Designing a helical minibinder against a bacterial RelE/ParE toxin

A binder for this site had to cover greasy side chains while accommodating the charged ones around them, a problem because burying a charge without a partner costs energy. The target was a bacterial type II toxin-antitoxin system toxin of the RelE/ParE family, and the starting design was an 85-residue helical minibinder. All structures and outcomes here came from computer prediction, and none from an experiment.

Target sequence: MRRVFKTRTFTRSMKKAGLTDAALCAAVEEMHQGLVDADLGGDVVKKRVALPGQGKRGGARTIVATKMAGRWFFLYGFSKNERSNIDKDELRVLQEVARELLGFDDRQLAIALAAGEIVEICDGDDKA

Starting binder: QKKKKKEYKEMLNDFLDLLTLVKEPILEEEGNEEGKDKKKKLKKLKKKLKEYIKEYIEARAEGDEEKAEKAFEEFMKLFKELRKQ

A model of the two together, with the target as the first chain:
Amino acid sequence: MRRVFKTRTFTRSMKKAGLTDAALCAAVEEMHQGLVDADLGGDVVKKRVALPGQGKRGGARTIVATKMAGRWFFLYGFSKNERSNIDKDELRVLQEVARELLGFDDRQLAIALAAGEIVEICDGDDKA
Amino acid sequence: QKKKKKEYKEMLNDFLDLLTLVKEPILEEEGNEEGKDKKKKLKKLKKKLKEYIKEYIEARAEGDEEKAEKAFEEFMKLFKELRKQ
């Protein structure tokens, strides 16, 4: 079962970009099929996501914590115009964050969700 | 550059808040002296991590790469200790 989350950091970093949850869900489907733009190590990947009116080439770059199955956490994002890449110190922090988030049990997920520190998306409409 | 520095500081603090938040309710549920001690340790650890974040960001803004590297290594050392709490 697939579960997808956005952190508050990600939401803040992509505030101006007009990035939709639908675009993020499509990106997760691609990542589930093994399509990432870079494997950064430590269960952290870089994935391009299309912005409204632009293709993936001109869109957002997202940093995602995932073991490529089960859970995906969008941690941080930036546009090509803002910066070319994240730096070494940022990556080390993001890798440690990924370790913690991917290790959350259901109780810790529920606490983070209830506090608004993460938001679940792509949970679909499971109505019969 | 000042805008980038502010965003970087916010990113570090956001993740620190997230990772400590999920631990606090669990420690409160213990309701005994060990739980109270662990909660105090978590609060001290979080405070110290925030101090290193500030030191790191300030050193980077000053262009003091040696000081920034030292502060970041101390931050990472303690940040990894969150797993033990």

The binder's first helix lay along the site, with the second and third helices adding contacts. Each step applied mutations, always in the binder, to the best design so far, called the incumbent.

1. M11Y/D17N/L18H made predicted binding much weaker. Binder Met11 had packed against target Thr9, Tyr76 and Glu90, whereas tyrosine kept only Tyr76. His18 gave up leucine's contacts with target Leu101, Glu117 and Ile118 for Thr7, while position 17 remained peripheral. Lost hydrophobic packing was the likely cost.

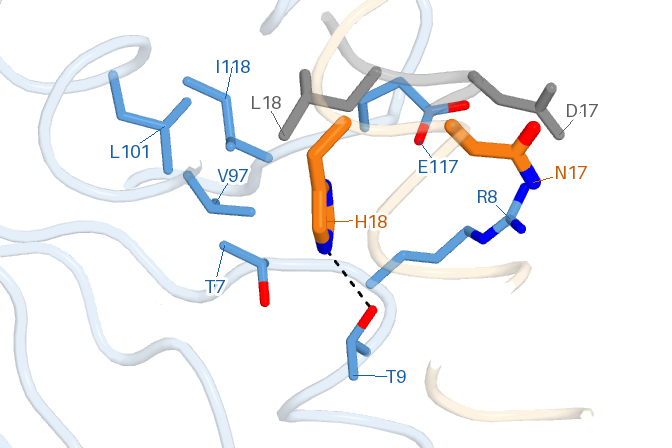
L18H and D17N near target Thr7, Leu101, Glu117 and Ile118, with old side chains gray, new ones orange and target residues blue. In every panel, a dashed line is a polar contact in that particular model; the text goes by what most predictions agree on, which may be fewer bonds.

2. E29R/R83E left predicted binding about the same, so the incumbent stayed. The reversals removed salt bridges to target Arg107 and Glu96 and put binder Glu83 near target Glu96 and Glu100. A new bridge from binder Lys23 to Glu100 may have compensated, or these charge pairs may have been worth little.

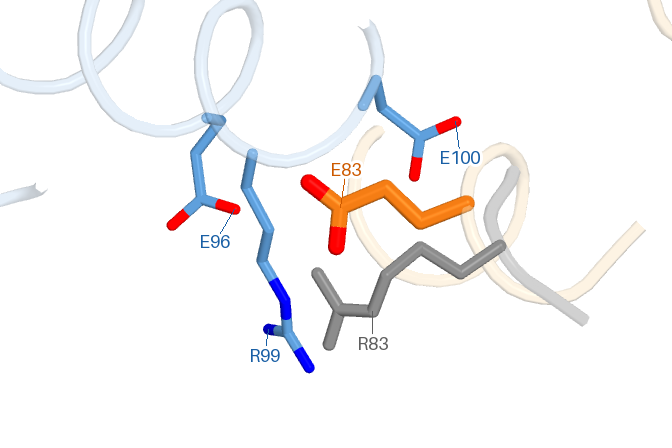
R83E beside target Glu96, Arg99 and Glu100.

3. E10D/L19A was predicted to diminish binding. Binder position 10 only grazed target Arg12 with either acid. Alanine at 19 still met target Glu100 but could not reach Phe104, and neighboring binder Phe15 and Leu18 also lost contacts, suggesting that the shorter side chain loosened the hydrophobic packing.

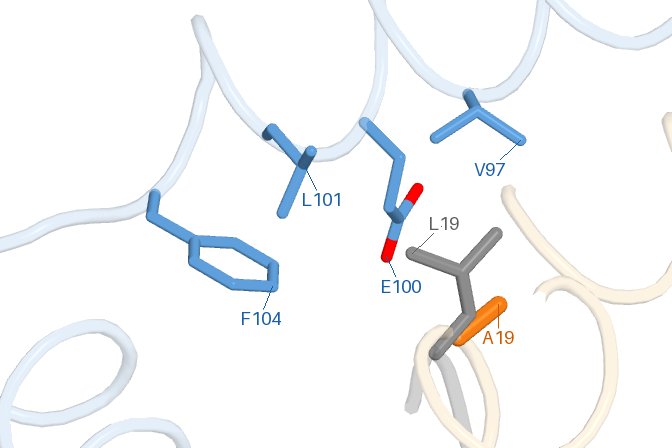
L19A with target Val97, Glu100, Leu101 and Phe104.

4. D14E/F15Y came out ahead in the prediction and became the incumbent. Binder Glu14 kept aspartate's salt bridges to target Arg8 and Arg12, while its longer chain added packing and a hydrogen bond to Thr9. Binder Tyr15 retained phenylalanine's contacts with target Thr7, Thr9, Leu75, Leu94 and Val97 and added hydrogen bonds to Thr7 and the Leu75 backbone. A hydroxyl can suit a greasy pocket that offers it such partners, although either mutation could have supplied the gain.

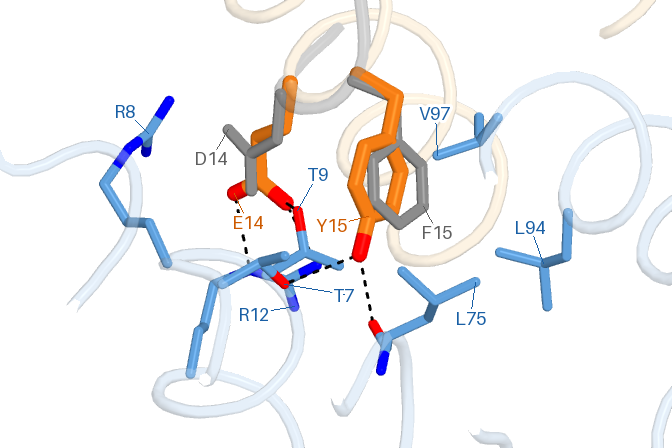
F15Y and D14E among target Thr7, Arg8, Thr9, Arg12, Leu75, Leu94 and Val97.

5. R60K/F72H/R83Y made no real difference to predicted binding and was not kept. Binder Lys60 lost the bridge to target Asp87, and His72 traded packing on target Arg92 and Val93 for a hydrogen bond to the Asp89 backbone. Binder Tyr83 gave up the Glu96 bridge but reached target Phe104. Gains and losses may have canceled.

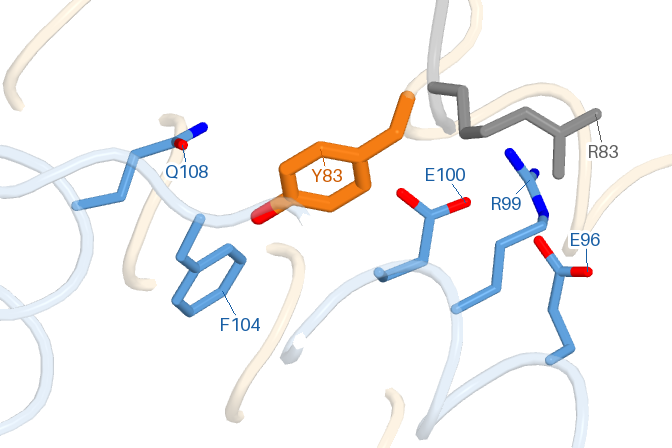
R83Y near target Glu96, Arg99, Glu100 and Phe104.

6. K23E/F79M was expected to give a much weaker binder. Although binder Glu23 gained a hydrogen bond to target Gln108, Met79 lost the phenyl ring's contact with target Val97 and lay against Glu96 and Glu100. Uncovering the valine may have hurt, as might adding an acid near an acidic stretch of the target.

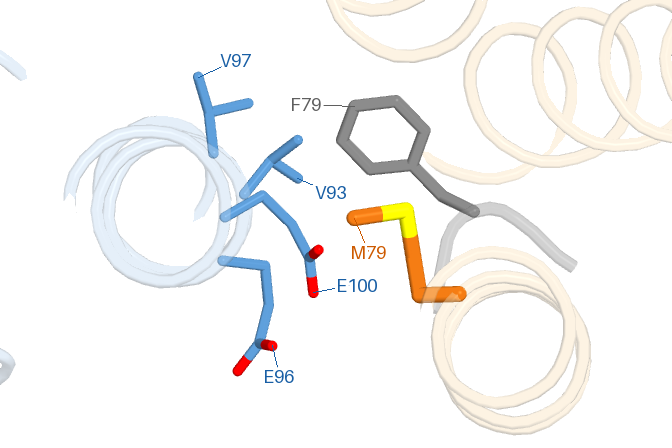
F79M with target Val93, Glu96, Val97 and Glu100.

7. E14Q/L18I/P25V fell behind in the prediction. Binder Gln14 hydrogen-bonded to target Thr9 and Glu117 but, being neutral, could not keep the bridges to Arg8 and Arg12. Binder Ile18 exchanged target Leu101 for Phe104, and Val25 met Ile111 as proline had. The extra hydrogen bonds perhaps failed to repay the lost charge pairing.

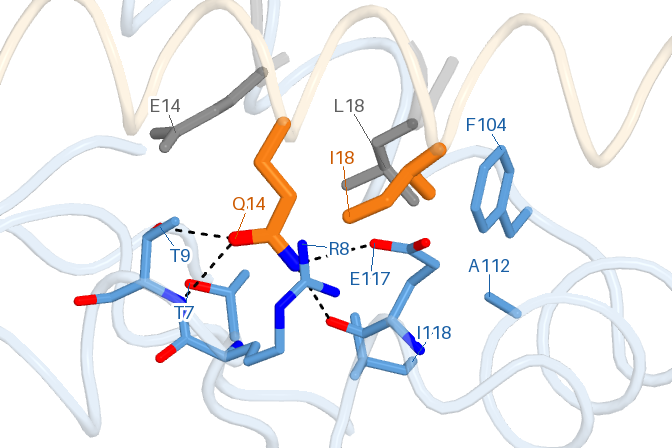
E14Q and L18I near target Arg8, Thr9, Phe104 and Glu117.

8. With E10M/L12R/F75Y, predicted binding was far weaker. Binder Met10 touched target Arg12 without glutamate's salt bridge. Arginine at binder position 12 scarcely met target Val93, which leucine had covered, and Tyr75 of the binder made no lasting contact. Placing a charge beside that nonpolar surface was one plausible cause.

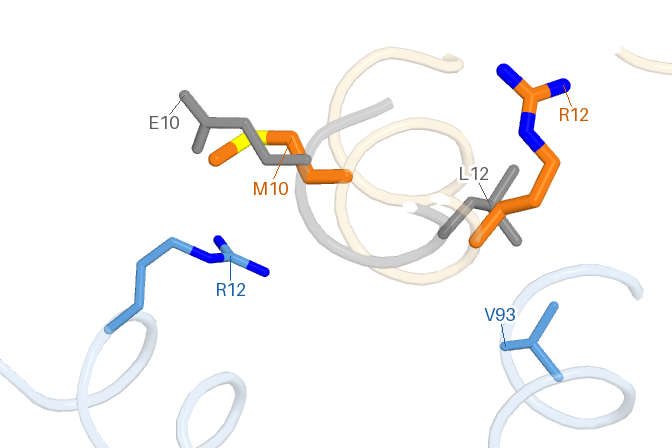
E10M and L12R with target Arg12 and Val93.

9. L18F/L19F left the prediction essentially level, and the incumbent stood. Binder Phe18 added target Phe104, Ala112 and Ile118 to leucine's contacts, and Phe19 added Val97 and Leu101. However, binder Tyr15 lost its packing on target Leu75 and Leu94, and Glu14 lost its Arg8 bridge. Adjacent bulky rings may have disturbed the rest of the helix.

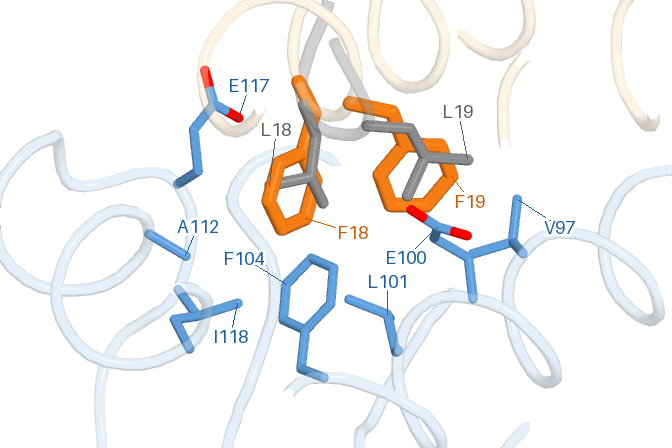
L18F and L19F against target Val97, Leu101, Phe104, Ala112 and Ile118.

10. E7Y/K80N was predicted to diminish binding sharply. Binder Glu7 had formed a salt bridge with target Arg12 and a hydrogen bond with Tyr76, whereas tyrosine merely packed against those residues and Ser13. Binder Asn80 largely withdrew from target Glu96. Both mutations removed a charge that complemented the target, so either could have been responsible.

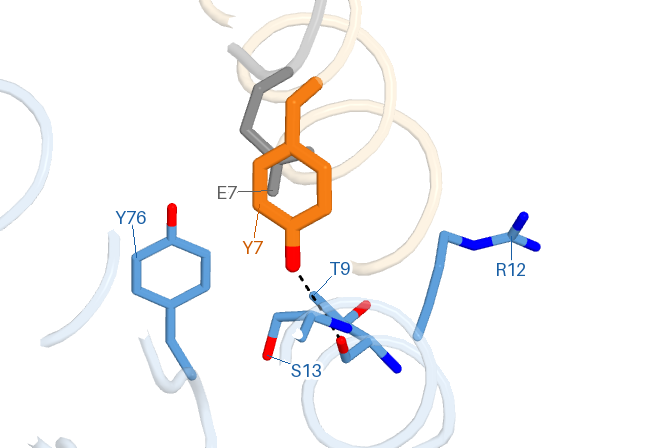
E7Y beside target Thr9, Arg12, Ser13 and Tyr76.

11. E14D/K80Y/R83Y came out far behind in the prediction. Binder Asp14 kept its bridges and hydrogen bond but lost packing on target Thr9 and Arg12, and binder Glu7 and Glu10 lost their bridges to Arg12. Binder Tyr80 only brushed target Glu96 and Arg99, while Tyr83 replaced the Glu96 bridge with hydrogen bonds. Since R83Y had been tolerated in step 5, suspicion fell more on the other mutations, or on stripping both positive charges from beside Glu96.

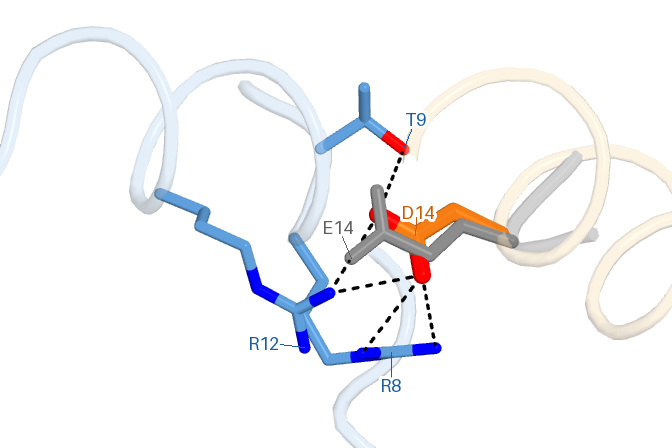
E14D with target Arg8, Thr9 and Arg12.

12. K4L/Y8M/R83N was predicted to boost binding and became the incumbent. Binder Lys4 had sat near the like charge of target Arg83, and leucine packed against that residue instead. Binder Met8 gave up a hydrogen bond to target Asp87 and lay on Asp89 and Glu90. Binder Asn83 hydrogen-bonded to target Glu96, replacing a salt bridge that had come with repulsion from Arg99. Relief of repulsion was a reasonable explanation, though no mutation was tested alone.

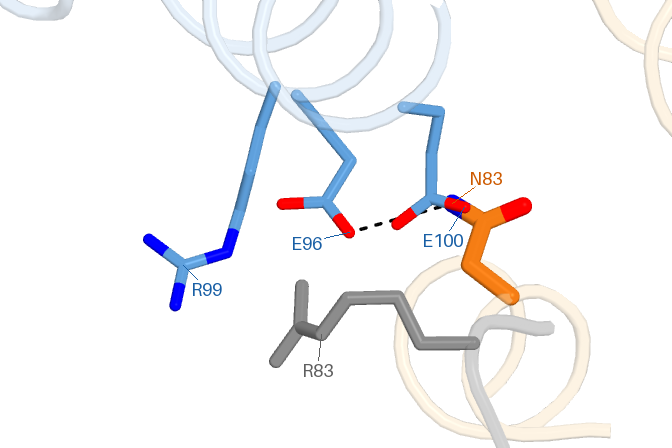
R83N near target Glu96, Arg99 and Glu100.

13. L4T/Y15K/F79L made the design a much weaker binder in the prediction. Of tyrosine's pocket contacts, binder Lys15 kept only target Val97, and the hydrogen bonds vanished. Binder Leu79 lost Val97, and Thr4 hardly reached target Arg83. Putting a flexible, charged chain at a mostly nonpolar pocket was probably the largest penalty.

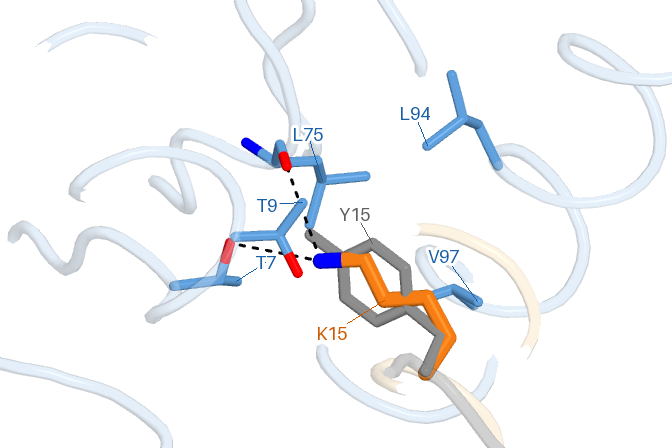
Y15K among target Thr7, Thr9, Leu75, Leu94 and Val97.

14. Predicted binding became much weaker with E7Q/M11F/F75Y. Binder Gln7 lost the bridge to target Arg12 and the hydrogen bond to Tyr76. Binder Phe11 reached target Leu75 and Val97, already partners of binder Tyr15, which lost its hydrogen bond to Thr7. The rings may have competed for space. Binder Tyr75 gained packing on target Val93, but the added contacts did not rescue the design.

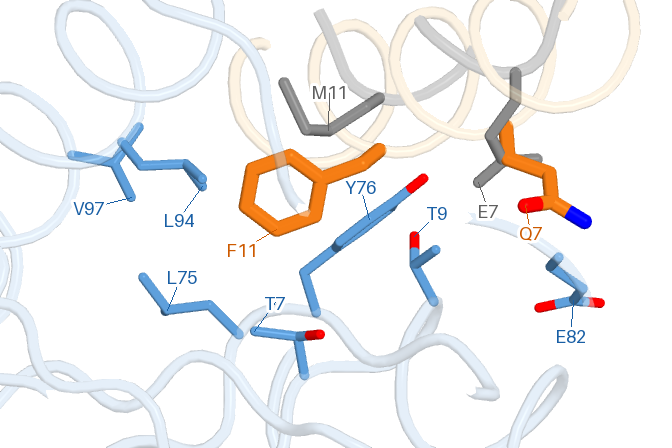
M11F and E7Q near target Thr9, Leu75, Tyr76, Leu94 and Val97.

15. M8R/M11H/E14W was expected to weaken binding greatly. Binder Arg8 made no stable contact despite nearby target acids, and His11 kept only target Tyr76 of methionine's partners. Binder Trp14 rested on target Thr9 without glutamate's bridges or hydrogen bond. Packing and charge pairing were lost together, so the blame could not be divided.

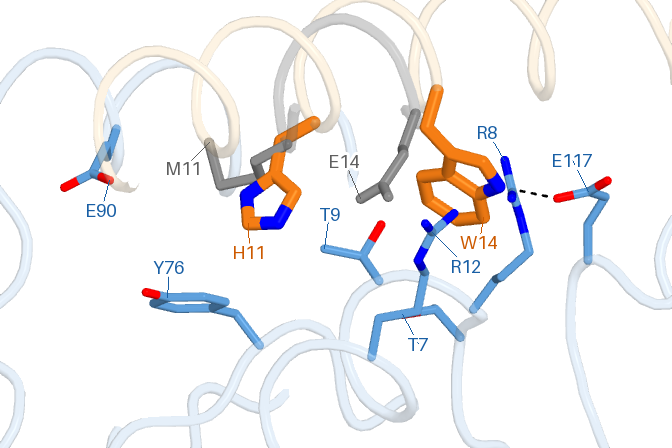
E14W and M11H with target Arg8, Thr9, Arg12, Tyr76 and Glu90.

16. L18F/P25I/G35A made predicted binding stronger, giving a new incumbent. Binder Phe18 extended leucine's contacts with target Phe104 and Glu117 to Leu101, Ala112 and Ile118. Unlike in step 9, position 19 remained leucine and Tyr15 kept its packing. Binder Ile25 met target Ile111 as proline had, and Ala35 stayed away from the target. Both residues favor a helix more than those they replaced, so a steadier fold may have shared the credit with the ring.

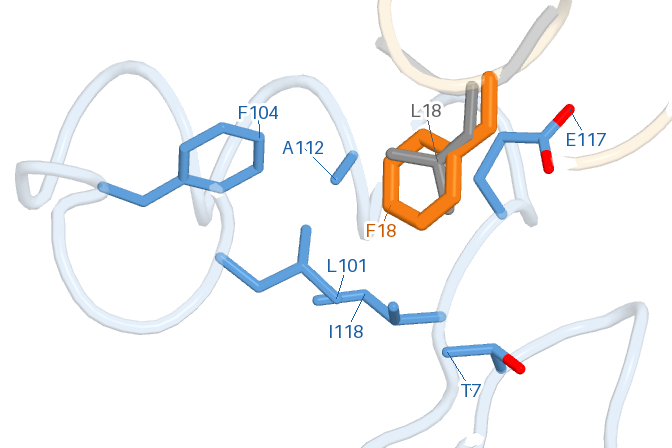
L18F against target Leu101, Phe104, Ala112, Glu117 and Ile118.

17. I25Q/Y56F left predicted binding virtually unchanged and was set aside. Binder Gln25 still packed on target Ile111, and Phe56 stayed on target Asp89 without tyrosine's hydrogen bond. Neither that bond nor a hydrophobic residue at position 25 appeared essential.

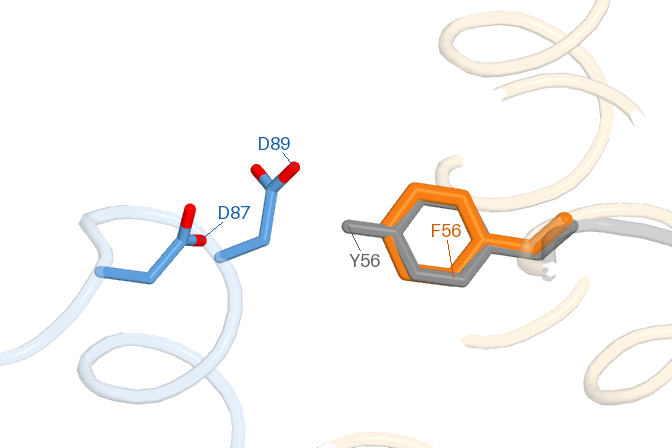
Y56F beside target Asp87 and Asp89.

18. E10W/F18N/F72D put the design far behind in the prediction. Binder Asn18 hydrogen-bonded to target Thr9 but abandoned Leu101, Phe104, Ala112 and Ile118. Binder Trp10 traded the bridge to target Arg12 for broader packing. Binder Asp72 gained a bridge to target Arg92 but lost Val93 and approached the like charge of Asp89. The new polar bonds seemed poor compensation for uncovered hydrophobic surface.

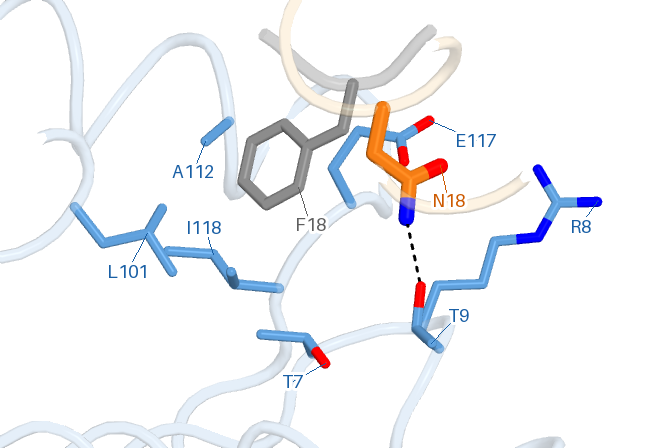
F18N near target Thr9, Leu101, Ala112, Glu117 and Ile118.

19. E10D/I26F/R60L came out about even in the prediction, leaving the incumbent in place. Binder Asp10 lost the bridge to target Arg12, and Leu60 lost those to Asp87 and Asp89. Binder Phe26 added packing on target Gln108 and a backbone hydrogen bond to Arg107, possibly offsetting the losses. Tolerance of E10D here pointed toward L19A as the problem in step 3.

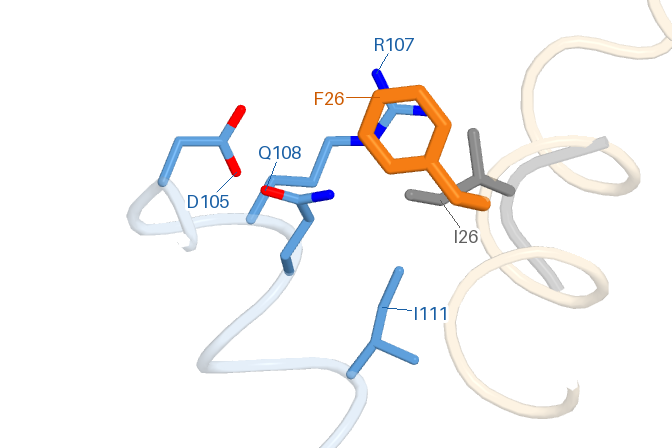
I26F with target Arg107, Gln108 and Ile111.

The best design was the incumbent from step 16, carrying K4L/Y8M/D14E/F15Y/L18F/P25I/G35A/R83N. It was predicted to bind far more strongly than the start, with a confidently modelled interface.

Final binder: QKKLKKEMKEMLNEYLDFLTLVKEIILEEEGNEEAKDKKKKLKKLKKKLKEYIKEYIEARAEGDEEKAEKAFEEFMKLFKELNKQ

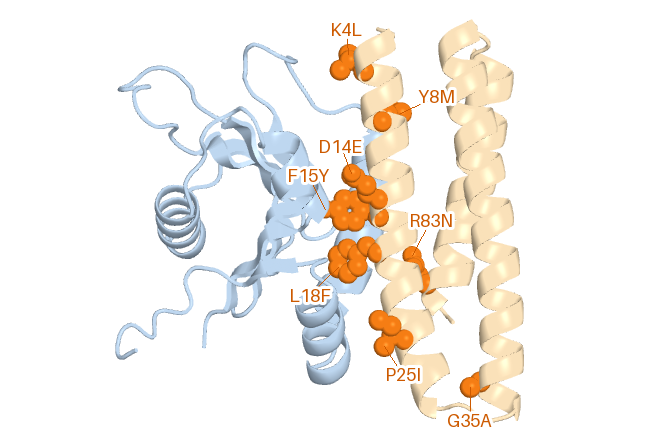
The final complex, with the target pale blue, the binder pale orange and side chains that differ from the start as orange spheres.

Because mutations came in groups, the lessons for single positions remained inferences. The predictions favored a hydrophobic core along the binder's first helix: flexible methionine at 11, tyrosine at 15 bonding to target Thr7 and the Leu75 backbone, and phenylalanine at 18 covering target Leu101, Phe104 and Ile118. Leucines at binder positions 12 and 19 and phenylalanine at 79 supported that core.

Around it, the predictions favored binder glutamates at 7 and 14 facing target Arg12, lysine at 80 beside target Glu96, and uncharged residues at 4 and 83, near target arginines. Binder positions 25, 29, 56 and 60 appeared more forgiving. The changes to avoid were polar or charged replacements in the core beyond the well-partnered Tyr15 hydroxyl, rings at position 11, shrinking positions 19 or 79, and removing the charges at 7 or 14.